Researcher: The target is the sulfur carrier subunit of molybdopterin synthase from Bacillales, and the binder is a nanobody, numbered sequentially along its chain.

Target: MITLLFFASLKEAVGNGQMSIAYEPITIEQLKRQIEVKYGVNLQNVMVAVNEEYAQENQRLQPGDVIAFIPPVSGG

Starting nanobody: QVQLQESGGGLVQPGGSLRLSCAASGSISSFDFLGWYRQAPGKQRELVAAIVLRKPPVYADSVKGRFTISRDNAKNTVYLQMNSLKPEDTAVYYCTAWSRYTGVDYWGQGTQVTVSS

This is the structural model for those sequences.
């Protein structure tokens, strides 16, 4: 299982600050695209942290990962 | 249940400084999101500054270089240091926190900041 965390404007757009998904052996880039399609959001400028460390786009998921999507602050 | 209480607002001249405090009634060390929002008359509430997952703080473009958010886990307090204040910063400022473990958004009652000559 993979845990996803969404903050601020993403939390509002997704409708929840936390959710679980089944593990898949995909990259952060691929996960971002799946989320963009499913929820109709743009993650291009969104920072991603895996287990509280900033992740690279080509980093692969591991079972039990906690993946946080940290948007830029809106209104500015 | 955690309660948040803001303080430190007031009337200040343009170019002045204020430090807002947000005292929590319980531990803030487990929160995944600690932030300050503000709402000016006739405008939507906007996120001003936040600390997410203990990463370096993020700021709205309008306050970068002037405002600094910080936290003191020993005192269960979040701060917003506001320097070089402008009339456009006039608003009610709200402290907020969120934890993955409770799933609850906690909000303070707000503190008024007025920047006027």
């Amino acid at each position: 299982m993979i845990t996803l965390l969404f903050f601020a404007s993403l939390k509002e757009a997704v409708g929840n600050g936390q959710m679980s998904i089944a593990y898949e052996p995909i990259t952060i880039e691929q996960l971002k695209r799946q989320i963009e399609v499913k929820y109709g959001v743009n993650l291009q400028n969104v920072m991603v942290a895996v287990n509280e460390e900033y992740a690279q786009e080509n980093q692969r998921l591991q079972p039990g990962d906690v993946i946080a999507f940290i948007p830029p602050v809106s209104g500015g | 249940q955690v309660q948040l209480q803001e303080s430190g607002g007031g009337l200040v001249q343009p170019g002045g400084s204020l430090r807002l405090s947000c005292a929590a009634s319980g531990s803030i060390s487990s929160f995944d999101f600690l932030g300050w929002y503000r709402q000016a008359p006739g405008k939507q509430r906007e996120l001003v500054a936040a600390i997410v997952l203990r990463k370096p703080p993020v700021y709205a473009d309008s306050v970068k270089g002037r405002f600094t958010i910080s936290r003191d886990n020993a005192k269960n307090t979040v701060y917003l240091q506001m320097n070089s204040l402008k009339p456009e910063d006039t608003a009610v400022y709200y402290c907020t926190a969120w934890s993955r473990y409770t799933g609850v958004d906690y909000w303070g009652q707000g503190t008024q900041v007025t920047v006027s000559s």

What is the site like?

Modeller: It combines hydrophobic target residues, including Leu5, Phe7, Ile70 and Val73, with charged ones such as Lys11 and Glu52. Every structure and outcome here is a computer prediction, not a measurement.

Researcher: The first variant is V52L+Y59F+R100N. In CDR2, Val52 touches target Phe7 and Ile70, and Tyr59 grazes Val73. In CDR3, Arg100 meets target Leu5 and salt-bridges Glu52.

Modeller: It ranks far below the starting design, with no reliable pose. Losing arginine's charge may contribute.

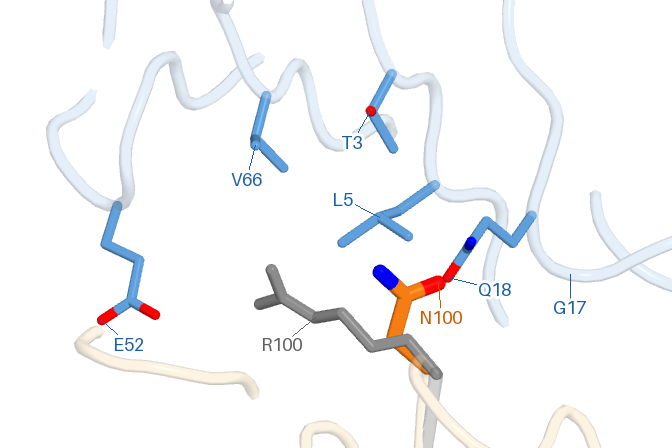
R100N near target Leu5 and Glu52, with old side chains gray, new ones orange and target residues blue. These views use one predicted model apiece and draw its polar contacts as dashes; the text follows the consensus of the predictions, so the two can differ.

Researcher: What about D32N+F33W+V52L? Val52 and CDR1's Asp32 and Phe33 all lean on target Phe7.

Modeller: That is expected to hurt badly, and the placement is uncertain. Two larger side chains might crowd that ring.

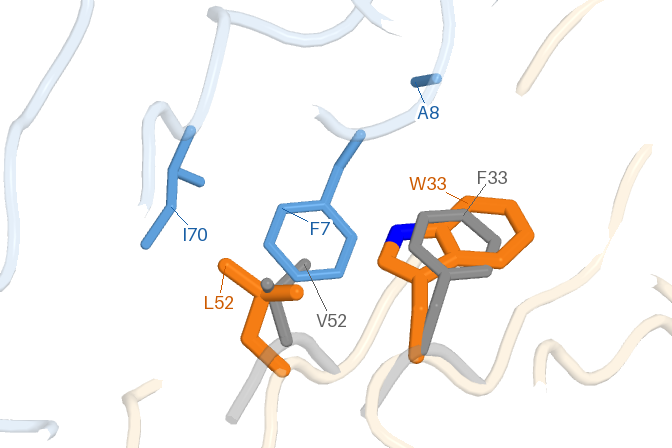
V52L and F33W beside target Phe7 and Ile70.

Researcher: And F33Q+Y59L+D105L? Besides changing the two aromatics at target Phe7 and Val73, it replaces CDR3's Asp105, which pairs with target Lys11.

Modeller: Predicted binding diminishes sharply, without a dependable pose. Leucine cannot form that salt bridge, one plausible cost.

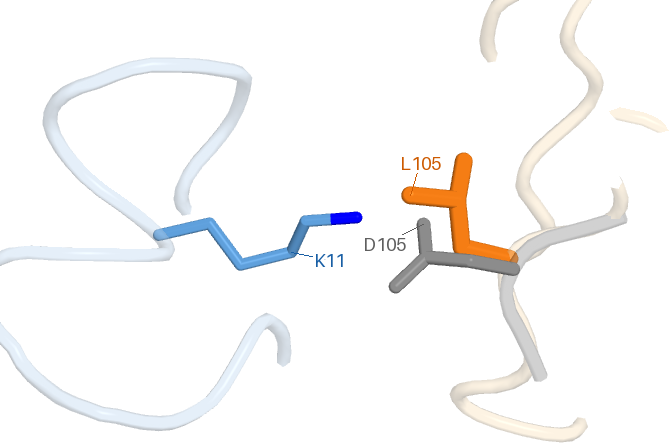
D105L near target Lys11.

Researcher: P56L+Y101E+V104T changes one CDR2 and two CDR3 residues, none in steady contact with the target.

Modeller: It ranks about level, so the starting design remains the incumbent. Leu56 reaches target Tyr54, and binder Arg54 replaces Arg100 in pairing with target Glu52. Gains and losses may cancel.

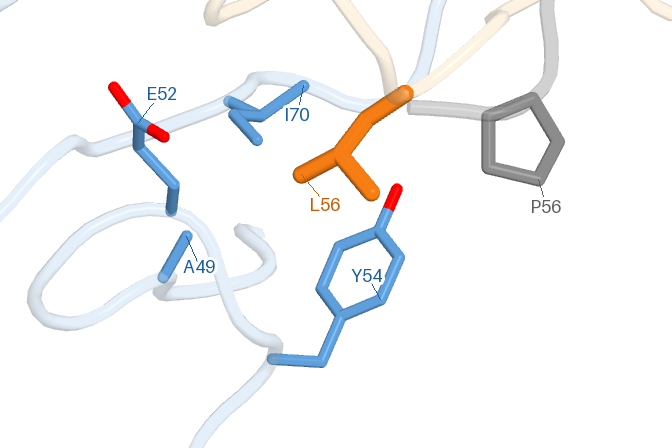
P56L near target Glu52 and Tyr54.

Researcher: V52Y+W98S+D105E? It alters contacts with target Phe7, Ile70 and Lys11, including CDR3's Trp98, which spans target Phe7, Lys11 and Gly17.

Modeller: This ranks far lower and has no convincing pose. Serine probably cannot replace tryptophan's broad surface.

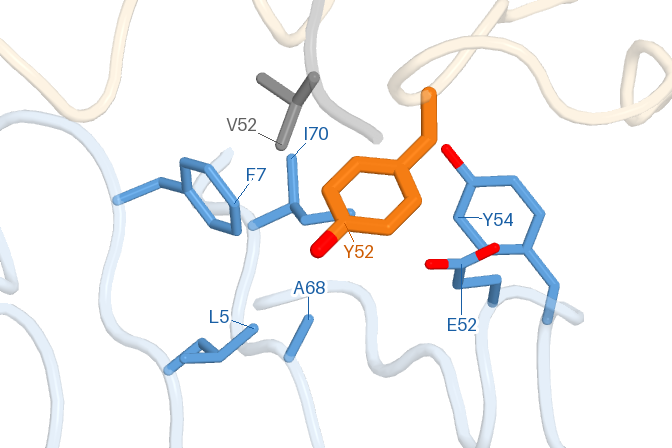
V52Y beside target Phe7 and Ile70.

Researcher: V52I+L53H+P56L is all in CDR2. Val52 and Leu53 share target Phe7, while Pro56 has no steady partner.

Modeller: It is predicted to boost binding and becomes the incumbent. Ile52 keeps target Phe7 and Ile70. His53 lies against target Ala49, Val66, Ala68 and Glu52, hydrogen-bonding to the glutamate's backbone, while Leu56 meets target Glu52 and Tyr54. Wider coverage may outweigh the loss of Lys55's backbone hydrogen bond and Arg100's salt bridge.

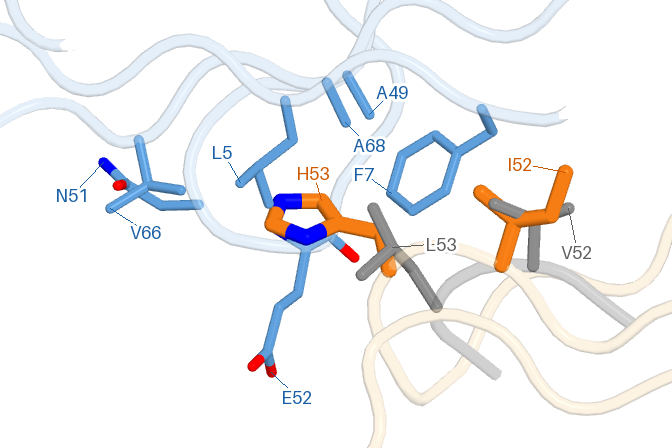
L53H and V52I near target Phe7, Ala49, Glu52 and Ala68.

Researcher: From there, H53A+W98I+D105H? These residues supply that new hydrogen bond, cover target Phe7 and pair with target Lys11, respectively.

Modeller: It is expected to hurt greatly, leaving no trustworthy pose. Smaller side chains and a missing charge could all matter.

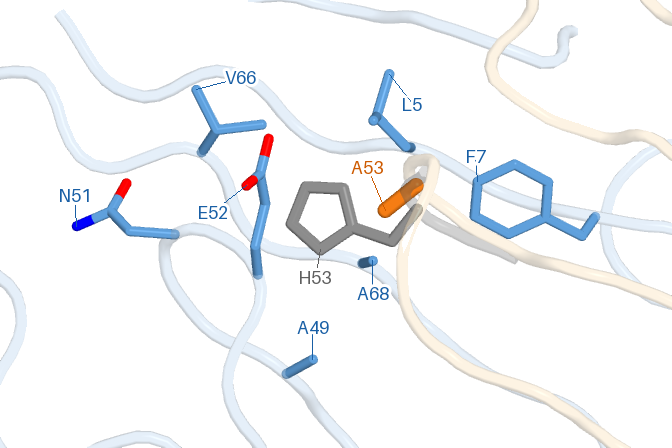
H53A near target Ala49, Glu52 and Val66.

Researcher: F33W+K55R+L56N? Phe33 touches target Phe7, Lys55 now salt-bridges target Glu52, and Leu56 rests on target Glu52 and Tyr54.

Modeller: The variant falls far below the incumbent, with its pose unresolved. Arginine keeps the charge, but polar asparagine may suit the tyrosine surface poorly.

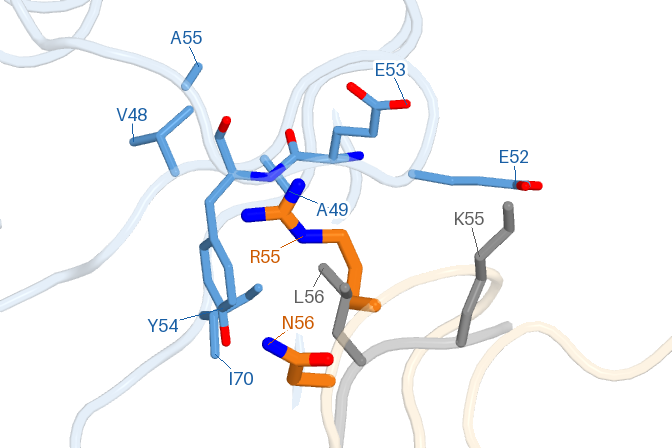
K55R and L56N near target Glu52 and Tyr54.

Researcher: How about H53L+L56F+V58I? His53 and Leu56 both contact target Glu52, and Val58, also in CDR2, touches target Val73.

Modeller: It ranks higher and takes over as incumbent. Leu53 returns to target Phe7, Ile58 keeps target Val73, and Phe56 spreads across target Ala49, Glu52, Tyr54 and Ile70. Lys55 regains its backbone hydrogen bond and pairs with target Glu53. The ring plausibly buries more hydrophobic surface, though its contribution isn't isolated.

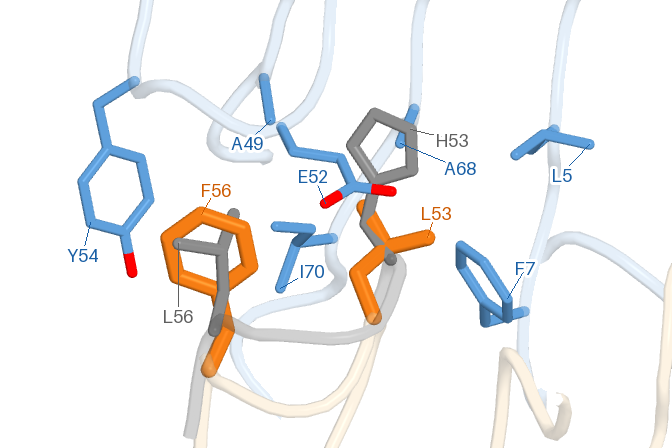
H53L and L56F near target Phe7, Ala49, Tyr54 and Ile70.

Researcher: On that design, D32Y+R54Q+R100L? Asp32 touches target Phe7, and both arginines now salt-bridge target Glu52.

Modeller: It is predicted to diminish binding greatly. Tyr32 adds target Leu5, but Gln54 has no steady partner and Leu100 shifts to target Gln18. Added packing apparently cannot repay two lost salt bridges.

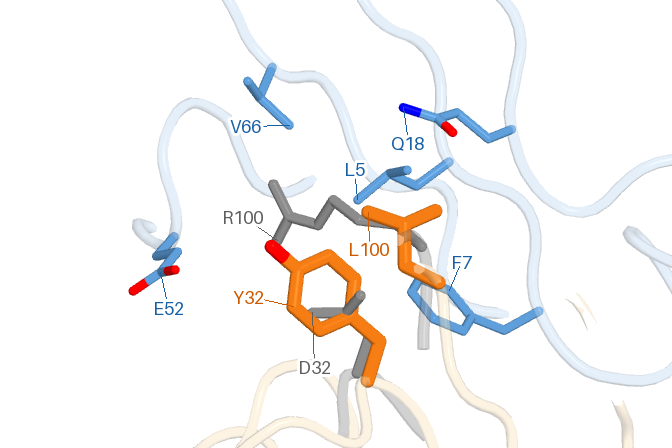
R100L and D32Y near target Leu5, Phe7 and Gln18.

Researcher: D32W+I52M+R54Y? Asp32 and Ile52 sit against target Phe7, and Arg54 pairs with target Glu52.

Modeller: It ranks much lower, and the pose changes. Trp32 covers target Phe7, Ala49, Glu52, Ala68 and Ile70, Met52 moves to target Tyr54, and the binder's Tyr54 holds no steady contact. Tryptophan's bulk may displace the earlier arrangement.

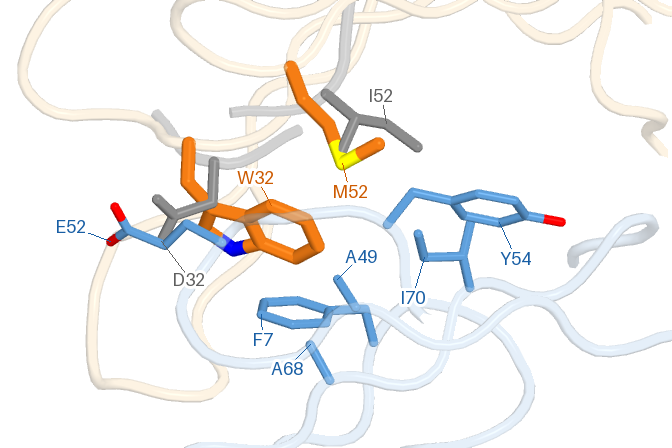
D32W and I52M near target Phe7, Tyr54 and Ile70.

Researcher: D32N+R100K+D105F changes partners of target Phe7, Glu52 and Lys11, respectively.

Modeller: Expect it to hurt substantially, with no credible pose. Lysine preserves the positive charge, so the two lost aspartates may be responsible.

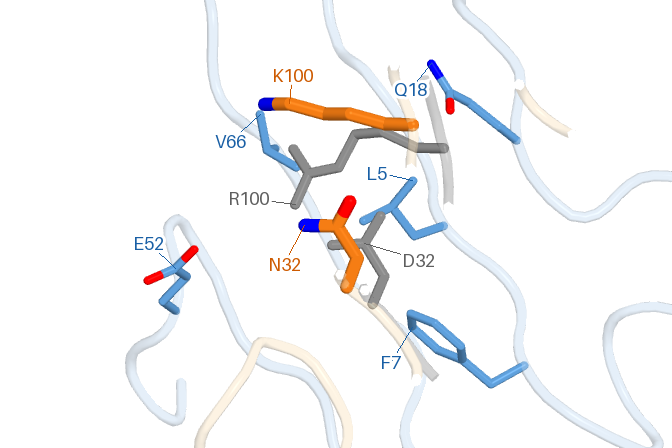
R100K and D32N near target Phe7 and Glu52.

Researcher: R54Y+F56Y+R100S? It replaces both arginines at target Glu52 and the ring between target Ala49, Tyr54 and Ile70.

Modeller: Modelled binding drops steeply, and no pose is dependable. Again, removing both positive charges is a likely cost.

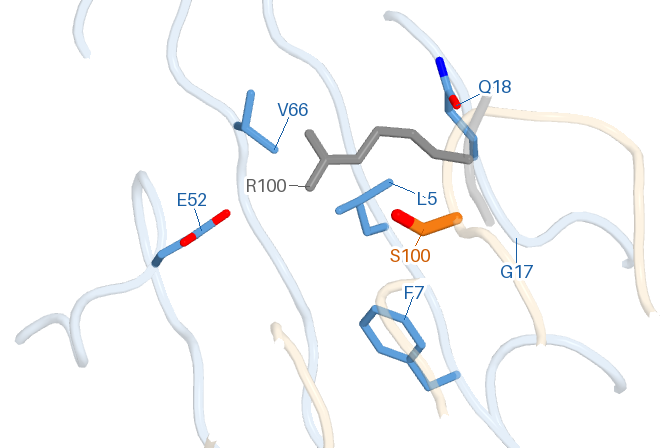
R100S near target Leu5 and Glu52.

Researcher: And I52Y+F56I+D105A? Ile52 and Phe56 share target Ile70, while Asp105 pairs with target Lys11.

Modeller: That ranks far lower, without a settled placement. Tyrosine may be too bulky at 52, but the other replacements cloud that reading.

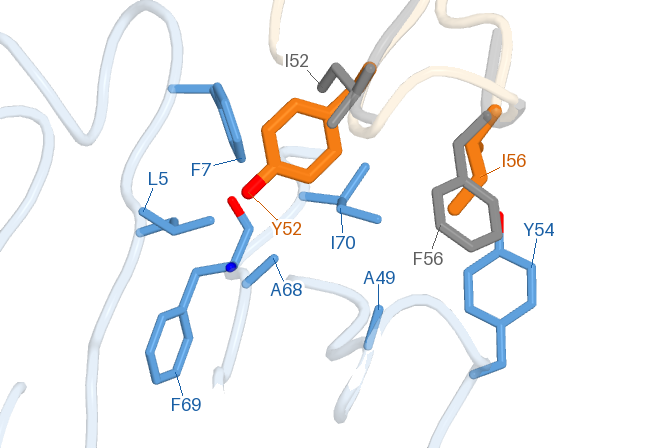
I52Y and F56I near target Phe7, Tyr54 and Ile70.

Researcher: R54V+I58G+R100S concerns the arginines at target Glu52 and the isoleucine on target Val73.

Modeller: It is expected to hurt considerably. Val54 lacks a steady partner, Gly58 only brushes target Val73, and Ser100 meets target Gln18. Phe56 gains target Met47, seemingly too little compensation.

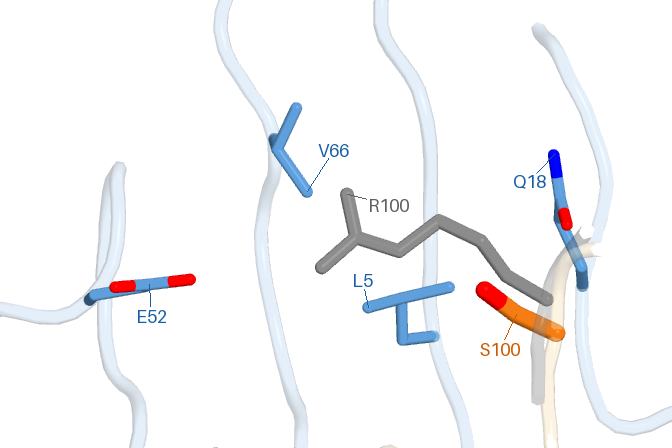
R100S near target Gln18 and Glu52.

Researcher: L53W+W98N+R100L? Leu53 and Trp98 contact target Phe7, and Arg100 touches target Leu5 and Glu52.

Modeller: A large fall in binding is predicted, with no clear pose. A tryptophan at 53 probably cannot stand in for the one at 98.

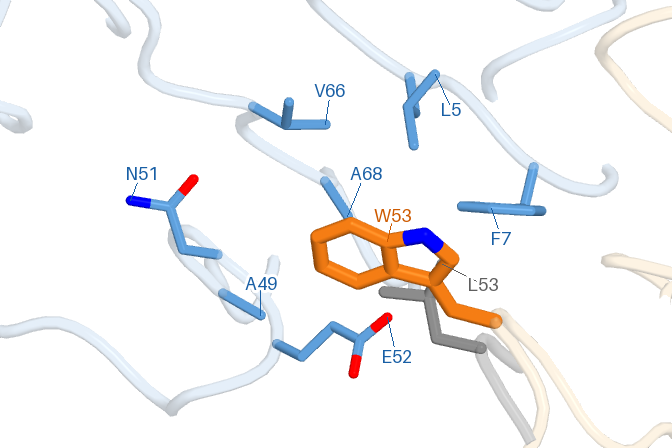
L53W near target Phe7, Ala49 and Glu52.

Researcher: D32S+L53I+K55H? The first two touch target Phe7, while Lys55 bonds to target Glu52's backbone and pairs with target Glu53.

Modeller: It ranks far lower. Ser32 and Ile53 keep target Phe7, Ile53 adds target Glu52 and Ala68, and His55 hydrogen-bonds to that glutamate. Histidine is mostly neutral, so the missing salt bridge to target Glu53 may matter.

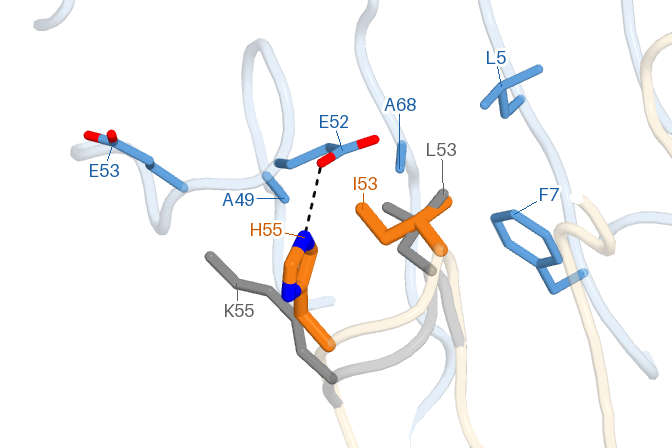
L53I and K55H near target Phe7, Glu52 and Glu53.

Researcher: D32S+L53Y+R100N also alters two partners of target Phe7, plus the arginine at target Leu5 and Glu52.

Modeller: This is predicted to diminish binding markedly. Ser32 stays put, while Tyr53 trades target Phe7 for Leu5, Ala49, Glu52, Val66 and Ala68. Asn100 keeps target Leu5 and hydrogen-bonds to Gln18, perhaps a poor exchange for a salt bridge.

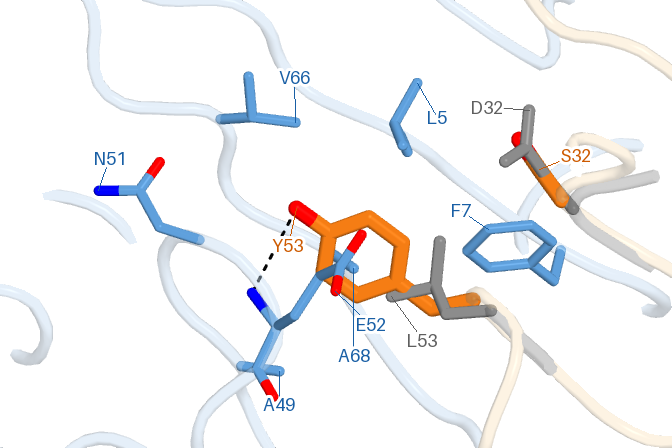
L53Y and D32S near target Leu5, Phe7 and Glu52.

Researcher: F33I+I52V+F56Y? Phe33 and Ile52 touch target Phe7, and Phe56 covers target Ala49, Glu52, Tyr54 and Ile70.

Modeller: It ranks far beneath the incumbent. Ile33 and Val52 keep their partners. Tyr56 retains target Tyr54 and hydrogen-bonds to target Glu52's backbone, but leaves Ala49 and Ile70. Its hydroxyl may disfavor that hydrophobic patch.

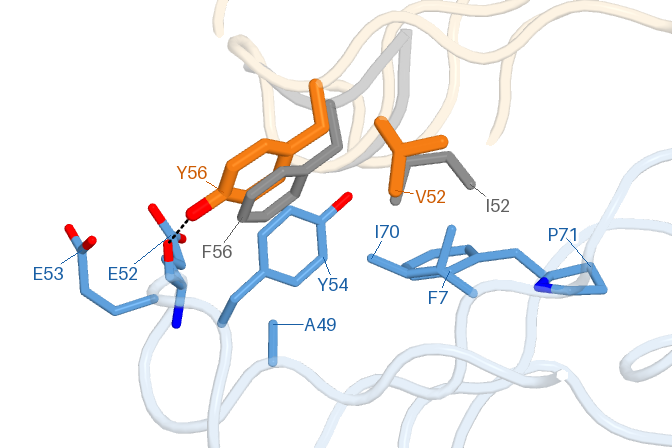
F56Y and I52V near target Glu52, Tyr54 and Ile70.

Researcher: Which design is best overall?

Modeller: The one carrying V52I+P56F+V58I relative to the start. It ranks far above that design, with moderate confidence in its predicted interface.

Final nanobody: QVQLQESGGGLVQPGGSLRLSCAASGSISSFDFLGWYRQAPGKQRELVAAIILRKFPIYADSVKGRFTISRDNAKNTVYLQMNSLKPEDTAVYYCTAWSRYTGVDYWGQGTQVTVSS

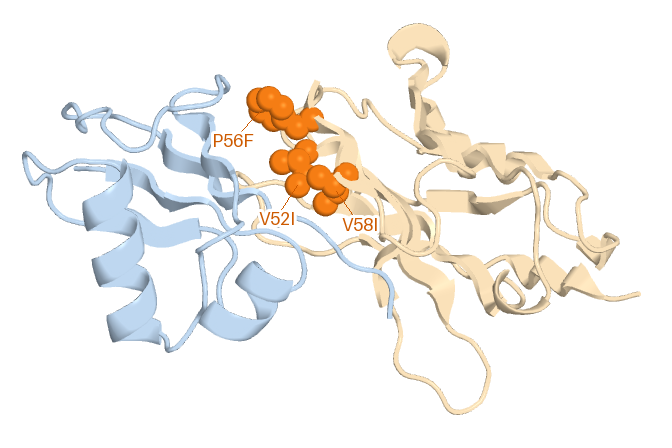
The final complex, target pale blue and binder pale orange, with changed side chains as orange spheres.

Researcher: So what does this target want from a binder?

Modeller: The predictions favor hydrophobic cover of target Phe7 by binder Phe33, Ile52, Leu53 and Trp98, with Asp32 alongside. They favor phenylalanine at 56, against target Ala49, Tyr54 and Ile70, and aliphatic side chains on target Val73, from Ile58 and framework Leu47. Opposite charges complete the interface: binder Arg54 and Arg100 for target Glu52, Lys55 for target Glu53, and Asp105 for target Lys11.

They argue against removing those charges, shrinking Trp98, placing aromatics at 32 or 52, or making 56 polar. Every variant combines replacements, so these preferences for individual positions remain inferences.